Substitutions in a nanobody against a multiubiquitin domain-containing protein

The target is a multiubiquitin domain-containing protein from Pseudomonadota: MQHATNTDRAEPGHEGSGHQPPKSATIIINGRPKEVAAKDLSFVEIVRLAFDDAVFNDVTIYTITFKRGHGDKSEGTLVEGESVKVKEGMIFNVARTDKS

The starting binder is a 126-residue nanobody: QVQLQESGGGLVAAGGSLRLSCAASGNIIKILMMGWYRQAPGKERELVASIDSDGDTDYADSVKGRFTISRDNAKNTVYLAMASLKPEDTAVYYCAALVVLPDPSGGRPYLAQEYWGQGTQVTVSS

Here is the predicted structure of the unmutated complex.
């Protein structure tokens, strides 16, 4: 069965897997529920879940904050090069800004 | 459109017990998490206990072993059984829910939003 679906194909299943897939979790990105199969998500993976047309260059800046994370660090900021452990109901806010 | 109705607060002597209830109503597709937060005067709101759609629970260290969260999925209701209450547990207790609901237009994609109750006072007398 599929791992987490992204926004453009969230409904239909599309993942390659054997039939012992990891348990999926529903997280929230920019107010939208997303199904993810991974236990950890990187900064880049979260940005791509937020924006179908994400580009990574010197002009576009992304910021990520989260709530309902694991343990005592339930809130925080995720920076480029970092990853975060996901859980059911974890909330991400992802902003995109161009240098101008 | 989503409402959380709390009940069960009140005044109790130290060492006593209370049971809080919170029912979610509205056009709800799924509840991802329900839980209880509390806020004492002059303090920040803190998580007390939560339970997610998988049944996984999380508790503040200060209440472990004394409080138990449970849910009734048929009623979209969460309960907080509070035992061995201490004066330090005195606070306004707020129900919170993370809810998947239809887009305002009634279509897809769905929305996920956080809702809060109005709060119920728990007072533990010494």
């Amino acid at each position: 069965m599929q791992h987490a679906t992204n926004t453009d194909r969230a409904e239909p299943g599309h993942e390659g897997s054997g039939h012992q897939p990891p348990k999926s979790a529903t997280i929230i990105i920019n107010g939208r529920p997303k199904e993810v199969a991974a236990k950890d998500l990187s900064f880049v993976e979260i940005v791509r879940l937020a924006f179908d047309d994400a580009v990574f260059n010197d002009v576009t800046i992304y910021t990520i904050t989260f709530k309902r994370g694991h343990g005592d660090k339930s809130e925080g900021t995720l920076v480029e090069g970092e990853s975060v452990k996901v859980k059911e109901g974890m909330i991400f806010n992802v902003a995109r800004t161009d240098k101008s | 459109q989503v409402q959380l109705q709390e009940s069960g607060g009140g005044l109790v002597a130290a060492g006593g017990s209370l049971r809080l209830s919170c029912a979610a109503s509205g056009n709800i597709i799924k509840i991802l998490m329900m839980g209880w937060y509390r806020q004492a005067p002059g303090k920040e709101r803190e998580l007390v206990a939560s339970i997610d759609s998988d049944g996984d629970t999380d508790y503040a260290d200060s209440v472990k072993g004394r409080f138990t969260i449970s849910r009734d999925n048929a009623k979209n209701t969460v309960y907080l059984a509070m035992a061995s209450l201490k004066p330090e547990d005195t606070a306004v207790y707020y129900c919170a829910a993370l809810v998947v609901l239809p887009d305002p237009s009634g279509g897809r994609p769905y929305l996920a939003q956080e809702y809060w109750g109005q709060g119920t006072q728990v007072t533990v007398s010494s």

The target site comprises strand residues A25, T26, I28, R32, P33, E35 and I91, and loop residues S24, G31, R68, E88 and G89. The nanobody meets it with all three binding loops, CDR1, CDR2 and CDR3. Numbering is sequential along each chain, and every substitution is in the binder. All structures and outcomes here are computed, and none is measured.

Judged against the starting design, D52K confers greatly diminished predicted binding. In CDR2, D52 packs against target E88. Lysine might seem a natural partner for that glutamate, but the mutant has no reliable modelled placement. The longer side chain may not fit, and it is discarded.

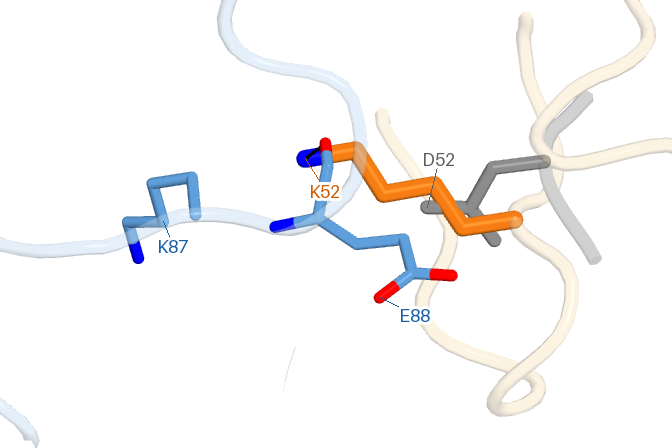
D52K beside target K87 and E88, with the old side chain in gray, the new one in orange and target residues in blue. The close-ups each come from a single predicted structure, whose polar contacts are dashed; only those that persist from model to model count as bonds in the text.

As a result of S53F, predicted affinity is lost relative to the starting design. The neighboring CDR2 residue, S53, forms a hydrogen bond to target E88. Phenylalanine is bulky and has no hydroxyl to offer, which probably explains the loss, although the mutant's position is uncertain. Serine stays.

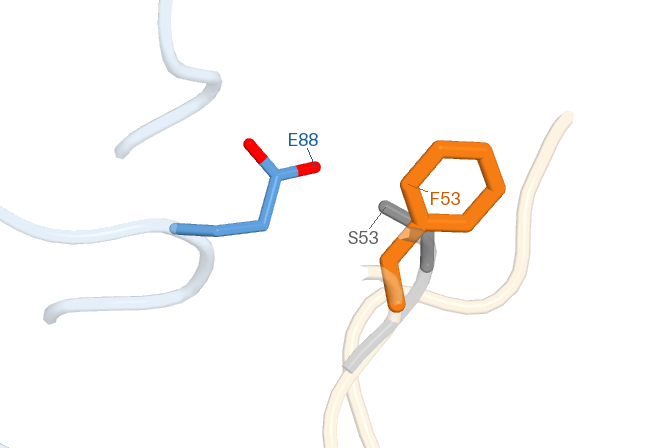
S53F with target E88.

A112V + E114D greatly weakens predicted binding and is set aside. In CDR3, A112 packs against target I28 and makes a backbone-to-backbone hydrogen bond with target G31, while E114 has no consistent partner. The mutant cannot be placed with confidence. A branched valine could crowd the close backbone approach, but the two effects are not separated.

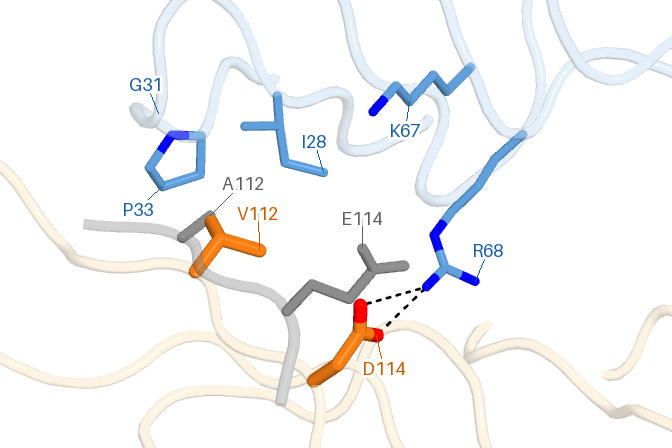
A112V + E114D near target I28, G31, P33, K67 and R68.

Compared with the starting design, P109I + Y110H + A112F confers diminished predicted binding. P109 and Y110 of CDR3 both make backbone hydrogen bonds with target R32, and they pack against target R32 and P33, respectively. No dependable complex emerges. Phenylalanine may be too large for the place of A112, though any of the three could contribute, and none is kept.

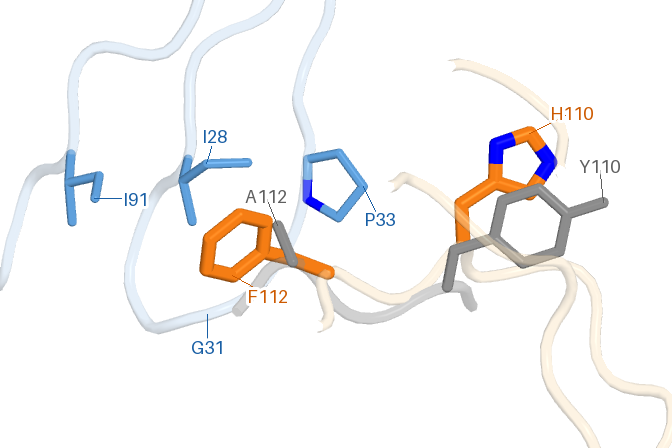
A112F and Y110H near target I28, G31, P33 and I91.

With S53E + D54L, much of the predicted affinity is lost. The original D54 forms a salt bridge with target K23, although it also lies near the like charge of target E88. Leucine cannot make that bridge, and glutamate at 53 would replace a hydrogen bond to target E88 with repulsion. Both explanations are inferences, since the mutant's placement is unresolved. The pair is dropped.

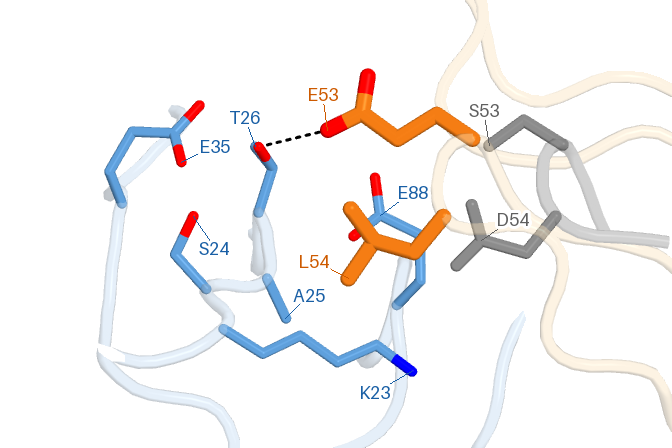
S53E + D54L near target K23, S24, T26 and E88.

L32K + P109V + E114Y sharply weakens modelled binding and is not retained. L32 of CDR1 rests on target T26, I28 and G89, a largely nonpolar surface where burying a lysine should be costly. That is a plausible cause, but two CDR3 residues change as well, and the new contacts cannot be established.

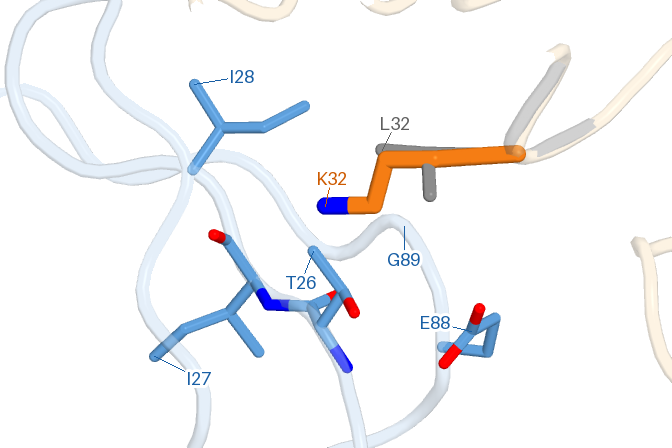
L32K laid onto the earlier design's pose, near target T26, I28, E88 and G89.

Judged against the starting design, R108Y confers essentially no change in predicted binding. Neither arginine nor tyrosine at this CDR3 position holds a steady contact with the target. Binder L32 gains packing against target E88 without evident benefit, so the starting design remains the best so far.

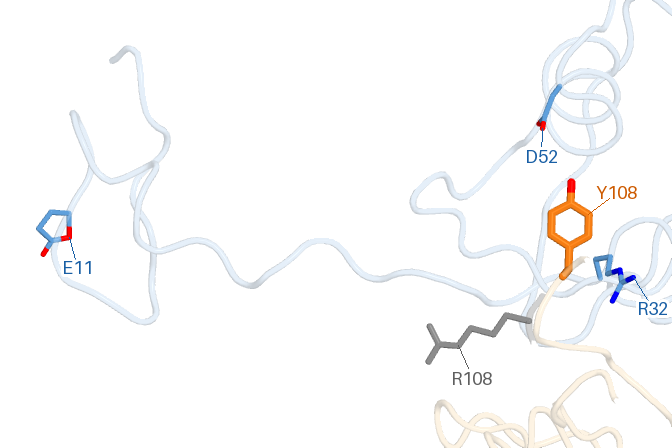
R108Y with target E11, R32 and D52.

As a result of A112E, predicted affinity falls steeply, and alanine is retained. Here position 112 changes alone. The mutant has no trustworthy placement, but a long, charged side chain is poorly suited to lying against target I28 while its backbone pairs with target G31. A need for a small residue would also fit the valine and phenylalanine mutants.

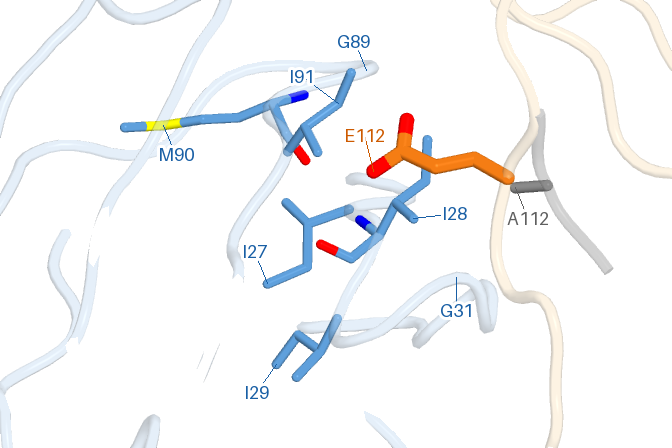
A112E laid onto the earlier design's pose, near target I28, G31, G89 and I91.

L98M weakens predicted binding and is rejected. L98 of CDR3 packs against target I28, G89 and I91. Methionine is also hydrophobic, but it is unbranched and more flexible. Although its contacts remain uncertain, the result suggests that this patch is sensitive to shape as well as to polarity.

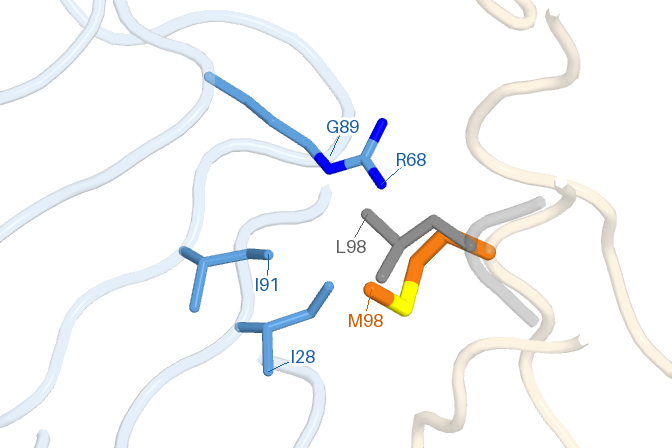
L98M among target I28, R68, G89 and I91.

Relative to the starting design, P109Q confers improved predicted binding. Proline packs against target R32 and engages it through a backbone hydrogen bond. Glutamine gives up the packing but still forms a hydrogen bond with that arginine, and its flexible, polar side chain may suit a charged neighbor better. This mutant becomes the best design so far and the parent of the next.

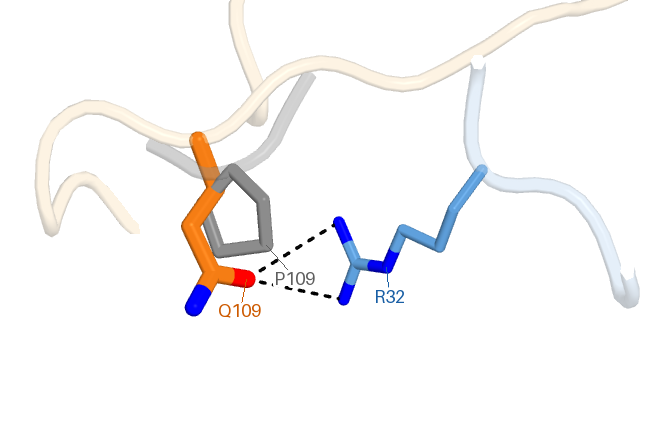
P109Q with target R32.

On adding L32N + L98E, a large share of the predicted affinity is lost. Both leucines pack against target I28 and G89, so the mutant brings an amide and a charge onto the same nonpolar patch. It yields no convincing complex, probably because those groups would shed water with little in return. Both leucines stay.

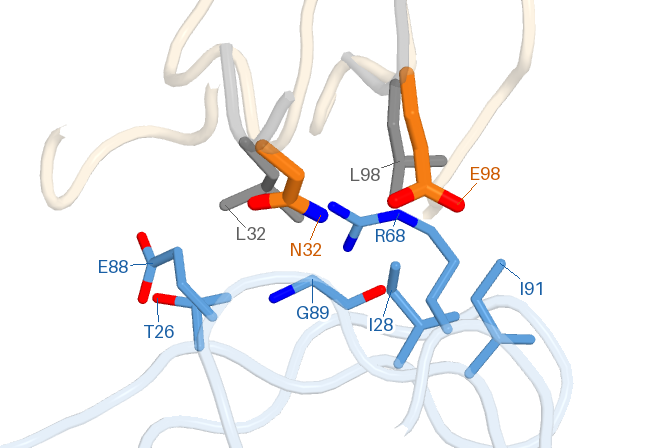
L32N + L98E laid onto the earlier design's pose, near target T26, I28, G89 and I91.

K30R + D54Y strengthens predicted binding over the P109Q design. In CDR1, K30 has a salt bridge with target E88. Arginine preserves it and adds a salt bridge with target E35 and a hydrogen bond to target T26. Tyrosine at 54 removes the like charge near target E88, packs against that residue and target K23, and forms a hydrogen bond to the backbone of target S24. Binder A112 also gains packing against target P33. Either substitution could supply the benefit, and both are carried forward.

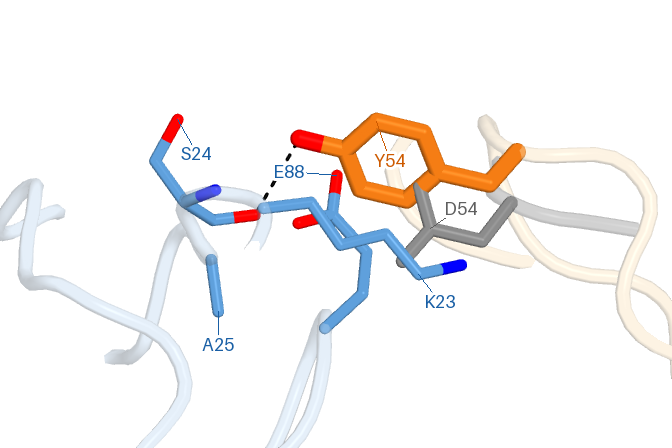
D54Y near target K23, S24, A25 and E88.

Judged against the best design so far, L32N + Y110N confers greatly diminished predicted binding. Small polar amides replace the leucine lying on target T26, I28 and G89 and the tyrosine lying on target P33. Loss of nonpolar packing is the likely cause, though the mutant cannot be positioned reliably. Neither substitution is adopted.

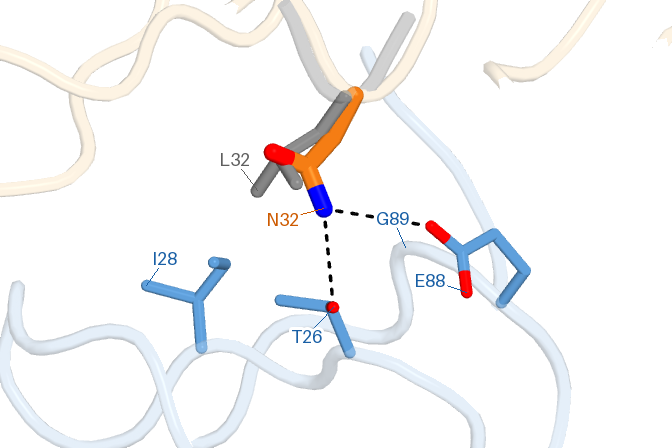
L32N near target T26, I28, E88 and G89.

As a result of M33V + R108G + Y110L, predicted affinity is gained. M33 of CDR1 packs against target R68, whereas valine only grazes target R68, E88 and G89. Position 108 still has no steady partner. Leucine at 110 preserves the backbone hydrogen bond with target R32 and the packing on target P33, so an aromatic ring appears unnecessary. Elsewhere, binder L32 gains contact with target E88, and binder A112 loses contact with target P33. These contacts do not clearly explain the gain. All three substitutions join the best design so far.

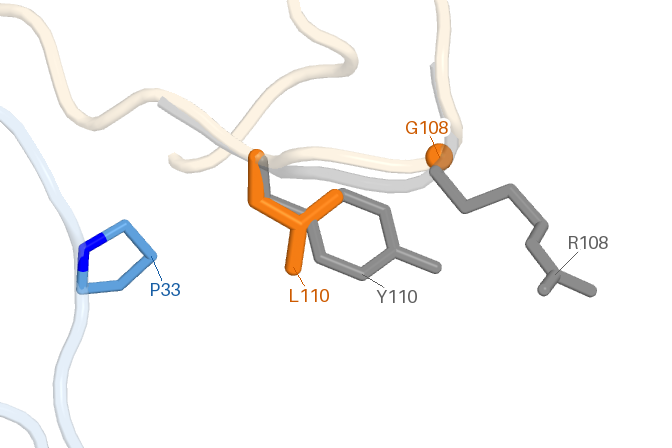
Y110L and R108G with target P33.

L101I + L111M + Q113V leaves predicted binding about the same and is not carried forward. CDR3 positions 101 and 113 have no lasting target contact before or after. L111 packs against target R32, while methionine only brushes target G31, R32 and P33, so that packing seems dispensable in this combination.

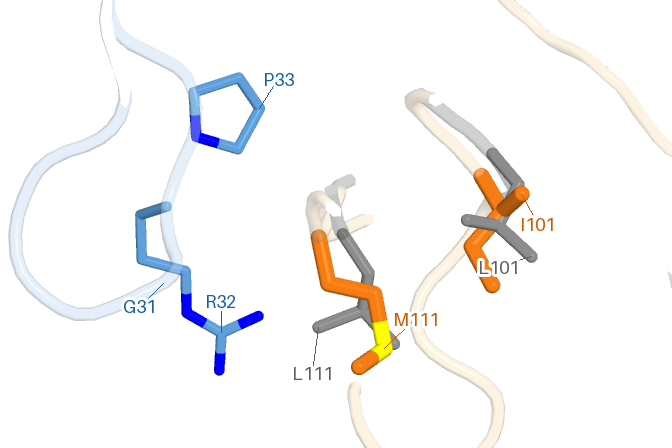
L111M and L101I, with the old binder laid onto the new pose, near target G31, R32 and P33.

Against the best design so far, L98Q + L111D + E114Y confers diminished predicted binding. Glutamine at 98 still packs against target G89 and forms a hydrogen bond to its backbone, but loses target I28 and I91. Binder L32 also leaves target I28. Aspartate at 111 gives up firm packing on target R32, and tyrosine at 114 trades a salt bridge that E114 now makes with target R68 for packing on target H70. Binder V33 and Y37 also reach target H70, and Y37 forms a hydrogen bond to the backbone of target G71. These additions apparently fail to repay the losses, and the mutant is discarded.

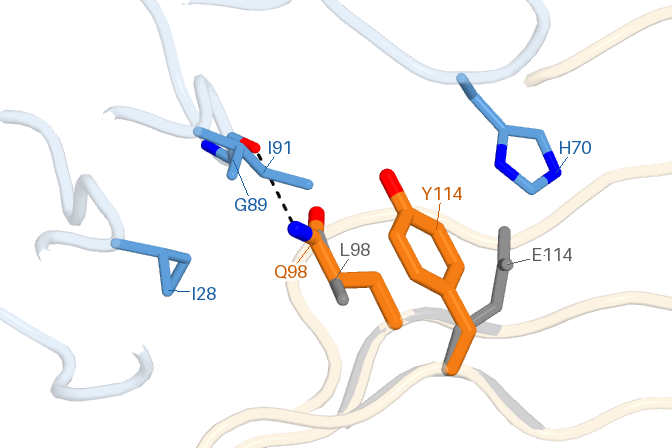
L98Q and E114Y, with the old binder laid onto the new pose, near target I28, H70, G89 and I91.

The best design overall carries K30R + M33V + D54Y + R108G + P109Q + Y110L. Its predicted binding is far better than that of the starting design, and its modelled interface is moderately confident.

Its sequence is: QVQLQESGGGLVAAGGSLRLSCAASGNIIRILVMGWYRQAPGKERELVASIDSYGDTDYADSVKGRFTISRDNAKNTVYLAMASLKPEDTAVYYCAALVVLPDPSGGGQLLAQEYWGQGTQVTVSS

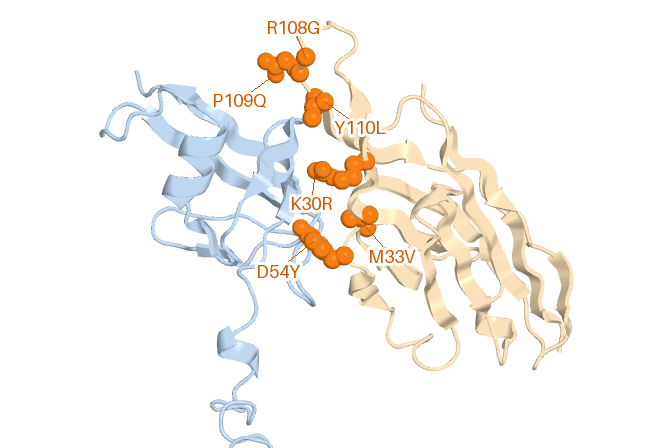
The final complex, with the target in pale blue, the binder in pale orange and side chains that differ from the start as orange spheres.

The predictions favor a binder that covers the nonpolar patch around target I28, G89 and I91 with leucines at 32 and 98, and keeps a small alanine at 112, where the backbone pairs with target G31. Along target R32 and P33, they favor nonpolar packing from binder V100 and L110, a backbone hydrogen bond from L110 and a salt bridge from D103. Glutamine is preferred to proline at 109, although its hydrogen bond does not persist in the final model.

Around target E88, the predictions favor the short side chains of binder D52 and S53. Binder R30 and Y54, favored as a pair, supply hydrogen bonds to target T26 and S24, though the arginine's salt bridges are absent from the final model. Binder E114 pairs with target R68, and positions 101, 108 and 113 appear tolerant. The changes to avoid are polar or charged residues at 32 and 98, even methionine at 98, larger side chains at 112, lysine at 52, and bulky or acidic residues at 53.